# A minibinder against mitomycin resistance protein

The binder covers a surface of mitomycin resistance protein that includes two neighbouring tryptophans, a short loop leading into a proline, and a rim of charged side chains. The binder itself has 68 residues and three helices.

Target: MPKSSTGTALWPAAKAATKAASAEDCQQLRQIPNVGPAMVKDFGLLGIRTPDDLVGADAFALYQRLCTLTMQRHDPCVLDTFMAAVDFMNGAAPRDWWRYTPQRKAQYPGI

Starting binder: GPPPYSEEEVRREMLALLEAAGDADEEAFDIAFEIFVGNDLSDDPEARARDRRLKERVRAEWRRRRAA

Predicted starting complex, target first:
């Protein structure tokens, strides 16, 4: 098992890495429901550094910019994950990203 | 180079996330892996192979838990 990957200086204790129950309780991107380490890296590329940076953000614009910056077409479900994170930071209760698929298909049918 | 993640932590957190809903499908698994590990587009073939092996190990464990 790789030992070095547990050593982030800011890694919360395993129990302190518990997801935030609401935007009010959320201090780090990793605490946002559905957000993992690779997604935090993607947020960094997009200039999203703190949970507050997602308040009022346009999830579709973020998805489009990620595709441009990485020069690849990401799976449309990645947009669903961005929709879930933005919705949570705007005050919604935690909700799995795949619950956003119907809304994404209705709003952006050709992606 | 060393992976930017702990394999055990990825396994634990992915399984917890996927099992909490109770209705995650194979597409949800693929996206969860992307959320935690990212795309398999590295220029380093050893890193790509490592990530692929991890993905298949975690998928197998997830499928076993769903079947139980």
């Amino acid at each position: 098992m790789p030992k070095s990957s547990t050593g982030t200086a800011l890694w919360p204790a395993a129990k302190a890495a518990t997801k935030a129950a609401s935007a009010e309780d959320c201090q780090q991107l990793r605490q946002i429901p559905n957000v993992g380490p690779a997604m935090v890296k993607d947020f960094g590329l997009l200039g999203i550094r703190t949970p507050d940076d997602l308040v009022g953000a346009d999830a579709f614009a973020l998805y489009q910019r990620l595709c441009t910056l990485t020069m690849q077409r990401h799976d449309p479900c990645v947009l669903d994950t961005f929709m879930a994170a933005v919705d949570f930071m705007n005050g919604a209760a935690p909700r799995d990203w795949w619950r956003y698929t119907p809304q994404r298909k209705a709003q952006y049918p050709g992606i | 180079g060393p992976p930017p993640y702990s394999e055990e932590e990825v396994r634990r957190e992915m399984l917890a996330l996927l099992e909490a809903a109770g209705d995650a499908d194979e597409e949800a698994f693929d996206i969860a892996f992307e959320i935690f590990v990212g795309n398999d587009l590295s220029d380093d073939p050893e890193a790509r192979a490592r990530d692929r092996r991890l993905k298949e190990r975690v998928r197998a464990e997830w499928r076993r838990r769903r079947a139980a």

Every structure and every change in binding described here comes from computation, not from experiment. Each variant is made from, and compared with, the template, meaning the best design so far. Replaced residues belong to the binder, and the residues they touch belong to the target.

## The loops and the tryptophan-facing helices

Ser6 makes no steady contact, while Leu41 rests against the target's Gln72. Does S6D/L41G, with both replacements in loops, impair predicted binding?

Result: No, predicted binding improves, and this variant becomes the template. Asp6 also lacks a steady partner and Gly41 only grazes Gln72, so the contacts do not explain the gain.

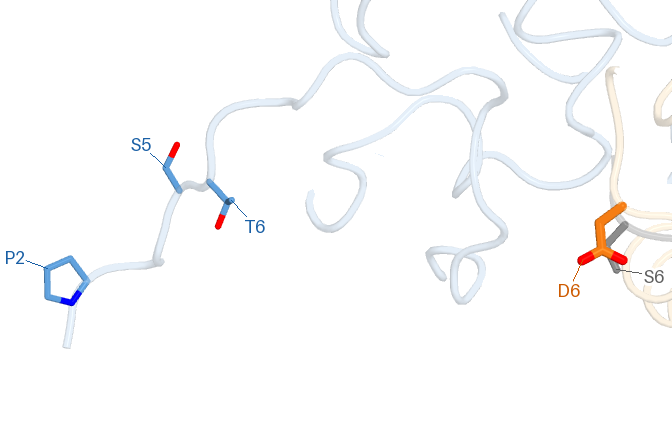
S6D near the target's Pro2, Ser5 and Thr6, with the old side chain gray, the new one orange and target residues blue. Each close-up shows one of several predicted models, with close polar atoms joined by dashes; the text follows the consensus of the predictions, so the two can differ.

Leu17 in helix 1 lies against Trp97, and Gly38 in a loop brushes the target's Ala38. What is the net effect of L17H/G38N?

Result: A large predicted loss, with no reliable pose. Histidine may be a poor substitute for leucine's nonpolar surface, or the loop may need glycine's flexibility.

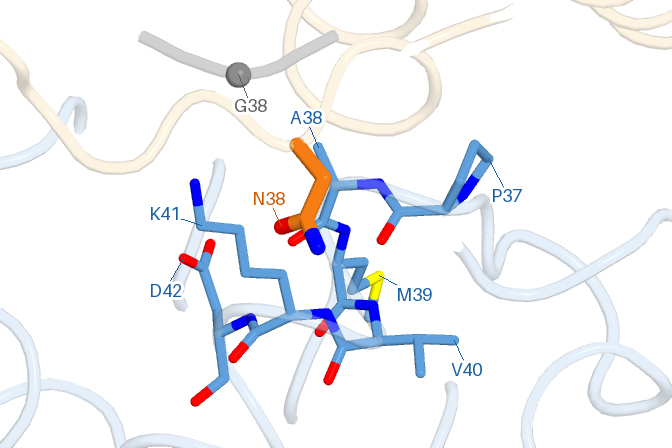
G38N, laid onto the template's pose, beside target residues Pro37 to Asp42.

Glu13 in helix 1 forms a salt bridge with Arg30, and Ala28 in helix 2 touches Trp98. Is it fair to say that E13Q/A28H outperforms the template?

Result: No, it is predicted to fall far short. Gln13 meets Lys19 instead, and His28 still touches Trp98, but the binder shifts and its Leu17 leaves Trp97. The lost charge pair and the added bulk are both plausible causes.

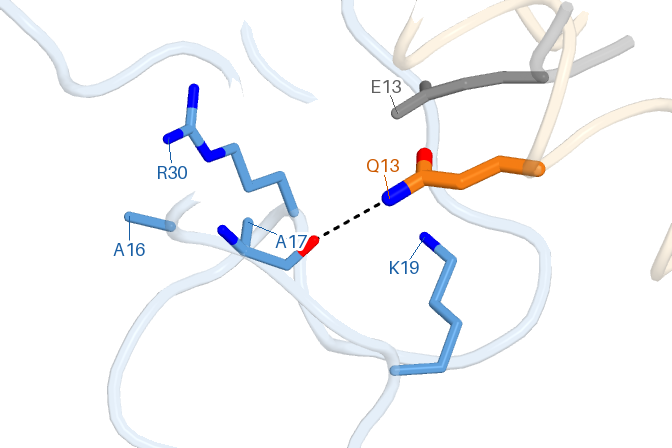
E13Q with the target's Ala16, Ala17, Lys19 and Arg30.

Leu17 contacts Trp97, whereas Glu34 in helix 2 only skims Ala38, His74, Asp75 and Val78. Does L17F/E34G leave binding better or worse?

Result: Far worse in the prediction, which finds no dependable pose. Glycine may weaken helix 2, or the ring may fit poorly in this template.

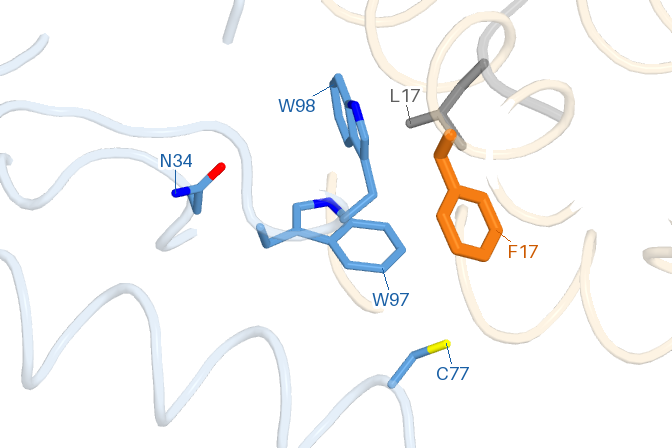
L17F with the target's Asn34, Cys77, Trp97 and Trp98.

What is the verdict on L17W/E34Q, which replaces the same Trp97 partner and the same lightly engaged glutamate?

Result: Strongly detrimental to modelled binding, again without a credible pose. Glutamine suits a helix, so suspicion falls on bulk at position 17, although the loss of Glu34 is also common to both variants.

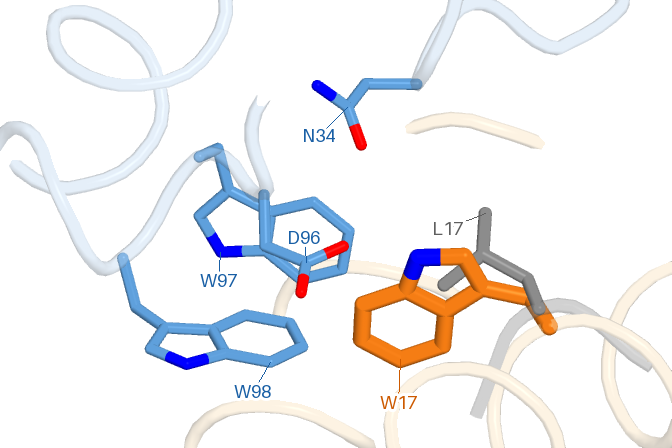
L17W, laid onto the template's pose, near the target's Asn34, Asp96, Trp97 and Trp98.

## The end of helix 2 and the polar rim

Phe36, at the end of helix 2, sits against the target's Gly36 and Pro37. Does F36W gain or lose affinity?

Result: It loses much of its predicted affinity and has no trustworthy pose. This single replacement suggests that the larger indole ring is hard to accommodate here.

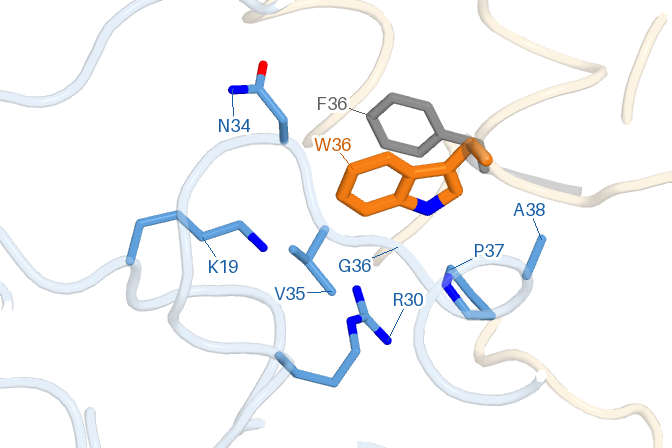
F36W with the target's Lys19, Arg30 and Asn34 to Ala38.

In helix 1, Glu9 hydrogen-bonds to the backbone of Ala16, and Glu13 pairs with Arg30. Does E9K/E13P impair binding?

Result: Yes, severely, according to the prediction, and no pose is convincing. Proline removes the salt bridge and probably disrupts the helix, while lysine brings positive charge toward an already basic patch.

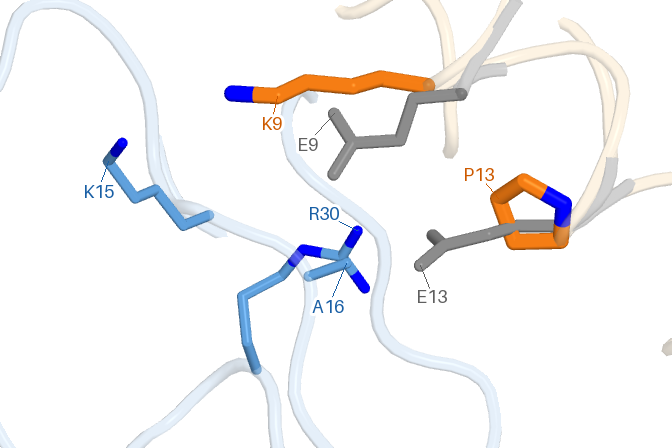
E9K/E13P, laid onto the template's pose, near the target's Lys15, Ala16 and Arg30.

Two loop residues are next: Asp23 forms a salt bridge with Arg99, and Asn39 lightly touches Gln72 and His74. What is the net effect of D23V/N39Y?

Result: A large computed loss. Val23 has no steady partner and Tyr39 just reaches Lys41. The binder moves, losing its contacts from Ala28 to Trp98, Ile31 to Trp97 and Ile35 to Val35. The salt bridge may have steadied this pose, though the tyrosine could also be responsible.

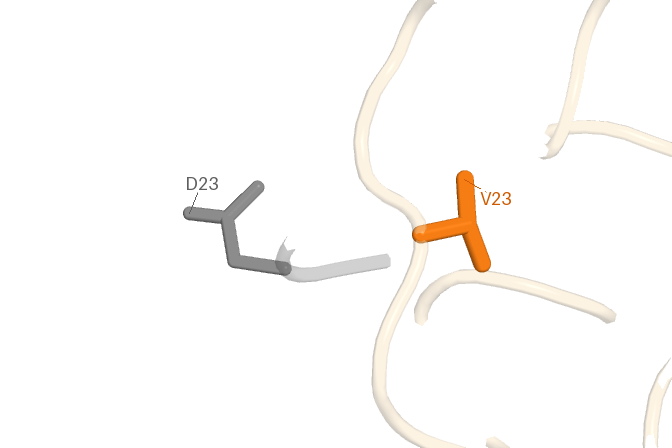
D23V, with the template laid onto the new pose and no target residue near enough to draw.

## Around Trp97 and Trp98

Ala32 in helix 2 touches Trp97, and Asn39 remains at the fringe by Gln72 and His74. Does A32F/N39Y outperform the template?

Result: No, it is predicted to do far worse, with no reliable pose. N39Y now appears in two poor variants, which makes it suspect without isolating its effect.

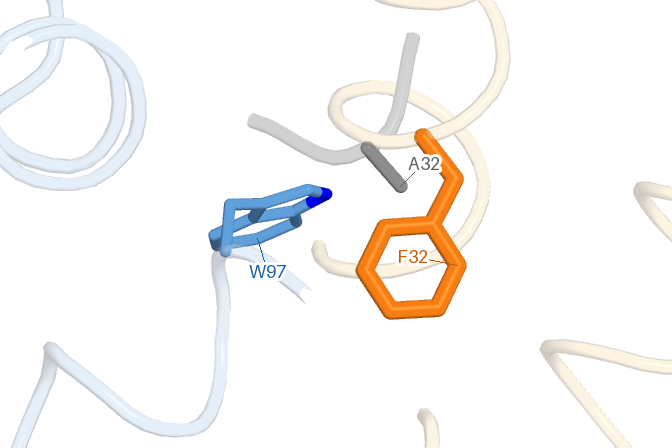
A32F beside the target's Trp97.

Leu17 and Ala32 both touch Trp97, from different helices. Does L17Q/A32F leave binding better or worse?

Result: Better, as predicted by the model, and this becomes the template. Gln17 hydrogen-bonds to Trp97 and touches Trp98, while Phe32 lies against both. The pose shifts so that the binder's Tyr5 reaches Pro37 and its Glu9 reaches Ala17. Its Glu27 leaves the like-charged Asp75, but the Asp23–Arg99 bridge and Ala28–Trp98 contact are lost. Phenylalanine plausibly supplies aromatic packing that alanine cannot. Given its poor showing with N39Y, the benefit may depend on the accompanying residues.

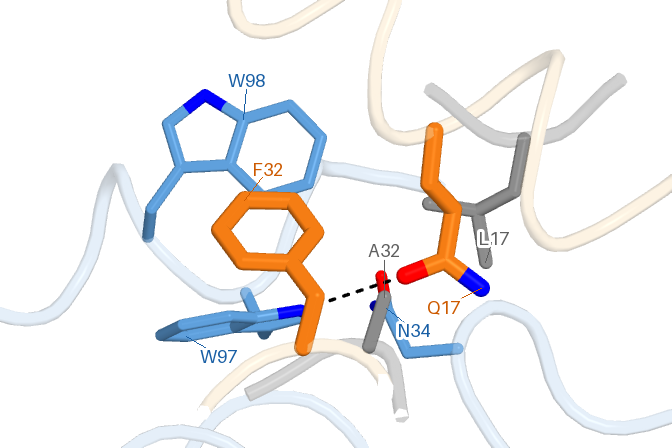
L17Q/A32F with the target's Asn34, Trp97 and Trp98.

Gln17 now engages both tryptophans, and Ala20, also in helix 1, touches Trp98. What is the verdict on Q17F/A20S?

Result: Neutral for predicted binding, so the template stays. Phe17 contacts Asn34 and Trp98, and Ser20 keeps the Trp98 contact while hydrogen-bonding to Asp96. These may offset the lost glutamine bond. Position 17 can evidently hold a ring in this setting.

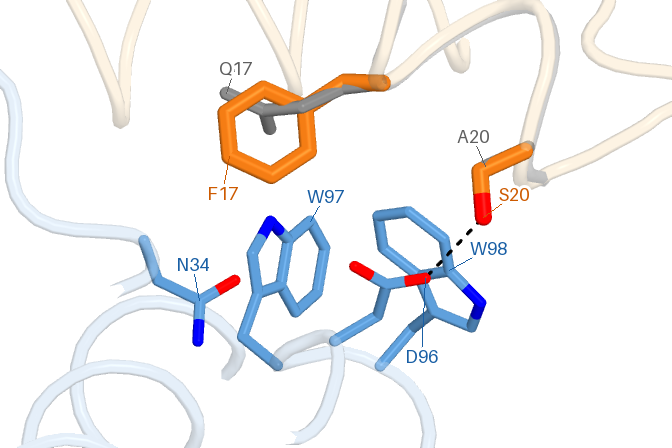
Q17F/A20S with the target's Asn34, Asp96, Trp97 and Trp98.

Asp51 in helix 3 has no steady contact with the target. Does D51Y gain or lose affinity?

Result: It gains predicted affinity and becomes the template. Tyr51 has no steady contact either, so any effect is presumably indirect. Elsewhere, the binder's Gln17 trades the tryptophans for hydrogen bonds to Asn34 and Asp96, its Asp23 bonds to Trp98, and its Glu9 loses the bond to Ala17's backbone.

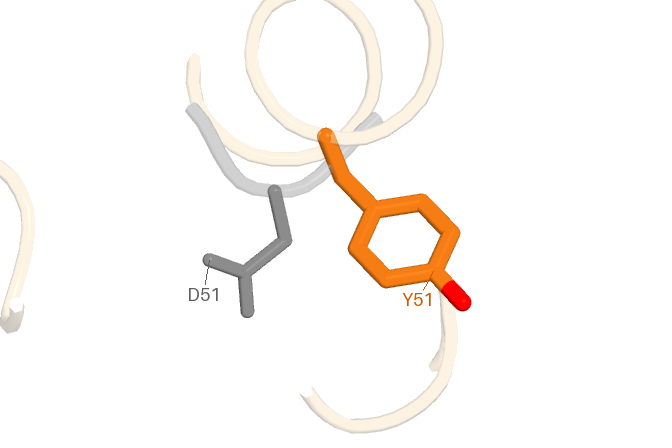
D51Y, with no target residue near enough to draw.

Phe32 rests on Trp97 in this template. Does F32A impair binding?

Result: Yes, predicted binding falls sharply and no dependable pose remains. This reversal isolates Phe32, suggesting that the present arrangement relies on its ring against Trp97.

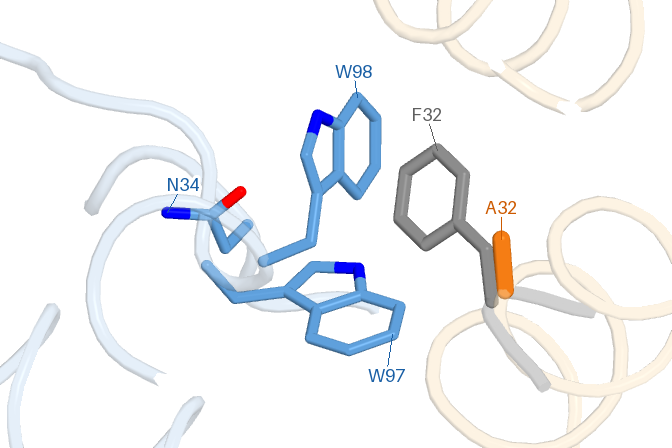
F32A with the target's Asn34, Trp97 and Trp98.

## The stretch from Arg30 to Ala38

Phe36 now contacts the target's Arg30, Asn34, Val35, Gly36 and Pro37, and its backbone hydrogen-bonds to that of Ala38. What is the net effect of F36W in this template?

Result: A clear predicted loss, though milder than before. Trp36 retains all these contacts except Arg30. The binder's Phe32 and Ile35 gain tryptophan contacts, but its Val10 leaves Pro37, its Glu13 loses a bridge to Lys19, and its Glu34 approaches the like-charged Asp75. The larger ring seems to disturb its neighbours.

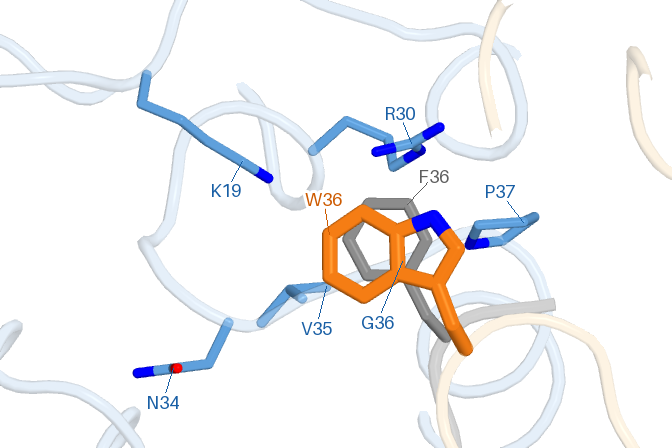
F36W with the target's Lys19, Arg30 and Asn34 to Pro37.

Glu13 bridges both Lys19 and Arg30, close to the patch covered by Phe36. Does E13A/F36Q outperform the template?

Result: No, it is predicted to be far weaker and lacks a credible pose. The charge pairs and the aromatic packing disappear together, so either could account for the loss.

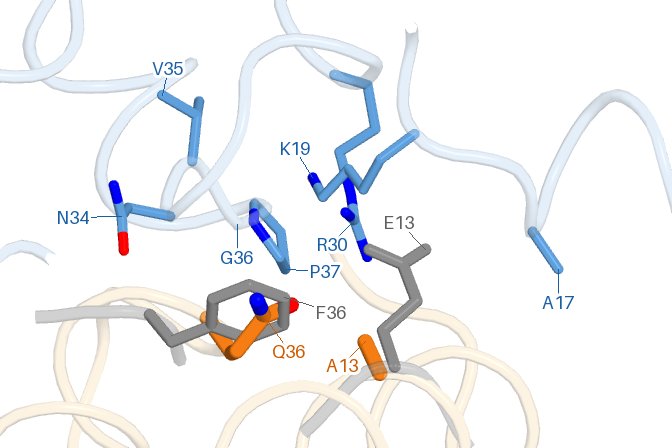
E13A/F36Q, laid onto the template's pose, near the target's Lys19, Arg30 and Asn34 to Pro37.

Does F36L, which replaces the ring covering Arg30 and Asn34 to Pro37 with a branched nonpolar chain, leave binding better or worse?

Result: Worse in the prediction. Leu36 keeps only the backbone bond to Ala38. The binder shifts, and its Gln17, Ala20 and Phe32 settle against Trp98 while the side-chain hydrogen bonds of Gln17 and the Asp23–Trp98 bond are lost. Hydrophobicity alone appears insufficient without a flat ring.

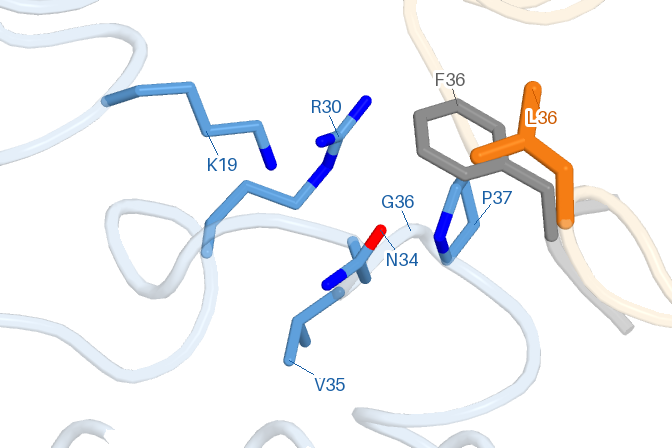
F36L with the target's Lys19, Arg30 and Asn34 to Pro37.

## What the target wants

The best design carries S6D/L17Q/A32F/L41G/D51Y and is predicted to bind far better than the starting binder.

Final binder: GPPPYDEEEVRREMLAQLEAAGDADEEAFDIFFEIFVGNDGSDDPEARARYRRLKERVRAEWRRRRAA

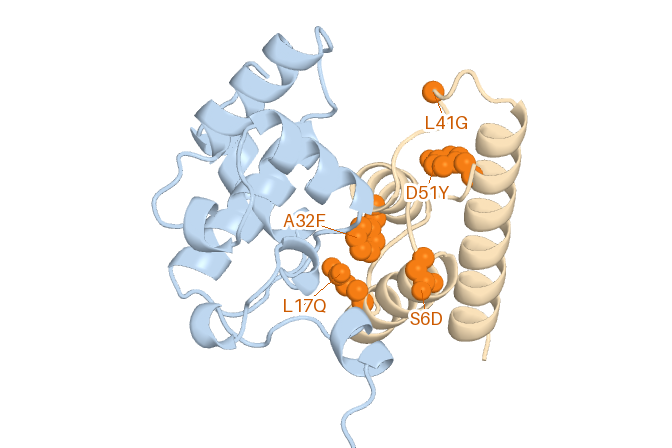
The final complex, with the target pale blue, the binder pale orange and the side chains that differ from the start as orange spheres.

The predictions favor two phenylalanines on the binder's helix 2, with Phe32 against the target's Trp97 and Phe36 across its Asn34 to Pro37 stretch. Single replacements support both. The binder's nonpolar Ile31 and Ile35 cover Cys77, Val78, Thr81 and Trp97 between them, its Tyr5 and Val10 meet Pro37, and its Ala21 meets Trp98, though none of these is varied here.

Around this core, the modelled interface pairs binder acids with target bases: Glu9 with Arg30, Glu13 with Lys19 and Arg30, and Asp23 with Arg99. The evidence for these is weaker, because each is replaced only alongside another residue. The binder's Gln17 offers hydrogen bonds to Asn34 and Asp96, although phenylalanine does about as well when paired with Ser20.

The predictions discourage shrinking the binder's position 32 to alanine or placing tryptophan or leucine at 36. Less firmly, they argue against removing those acids, putting proline or glycine within the contacting helices, and using tyrosine at 39.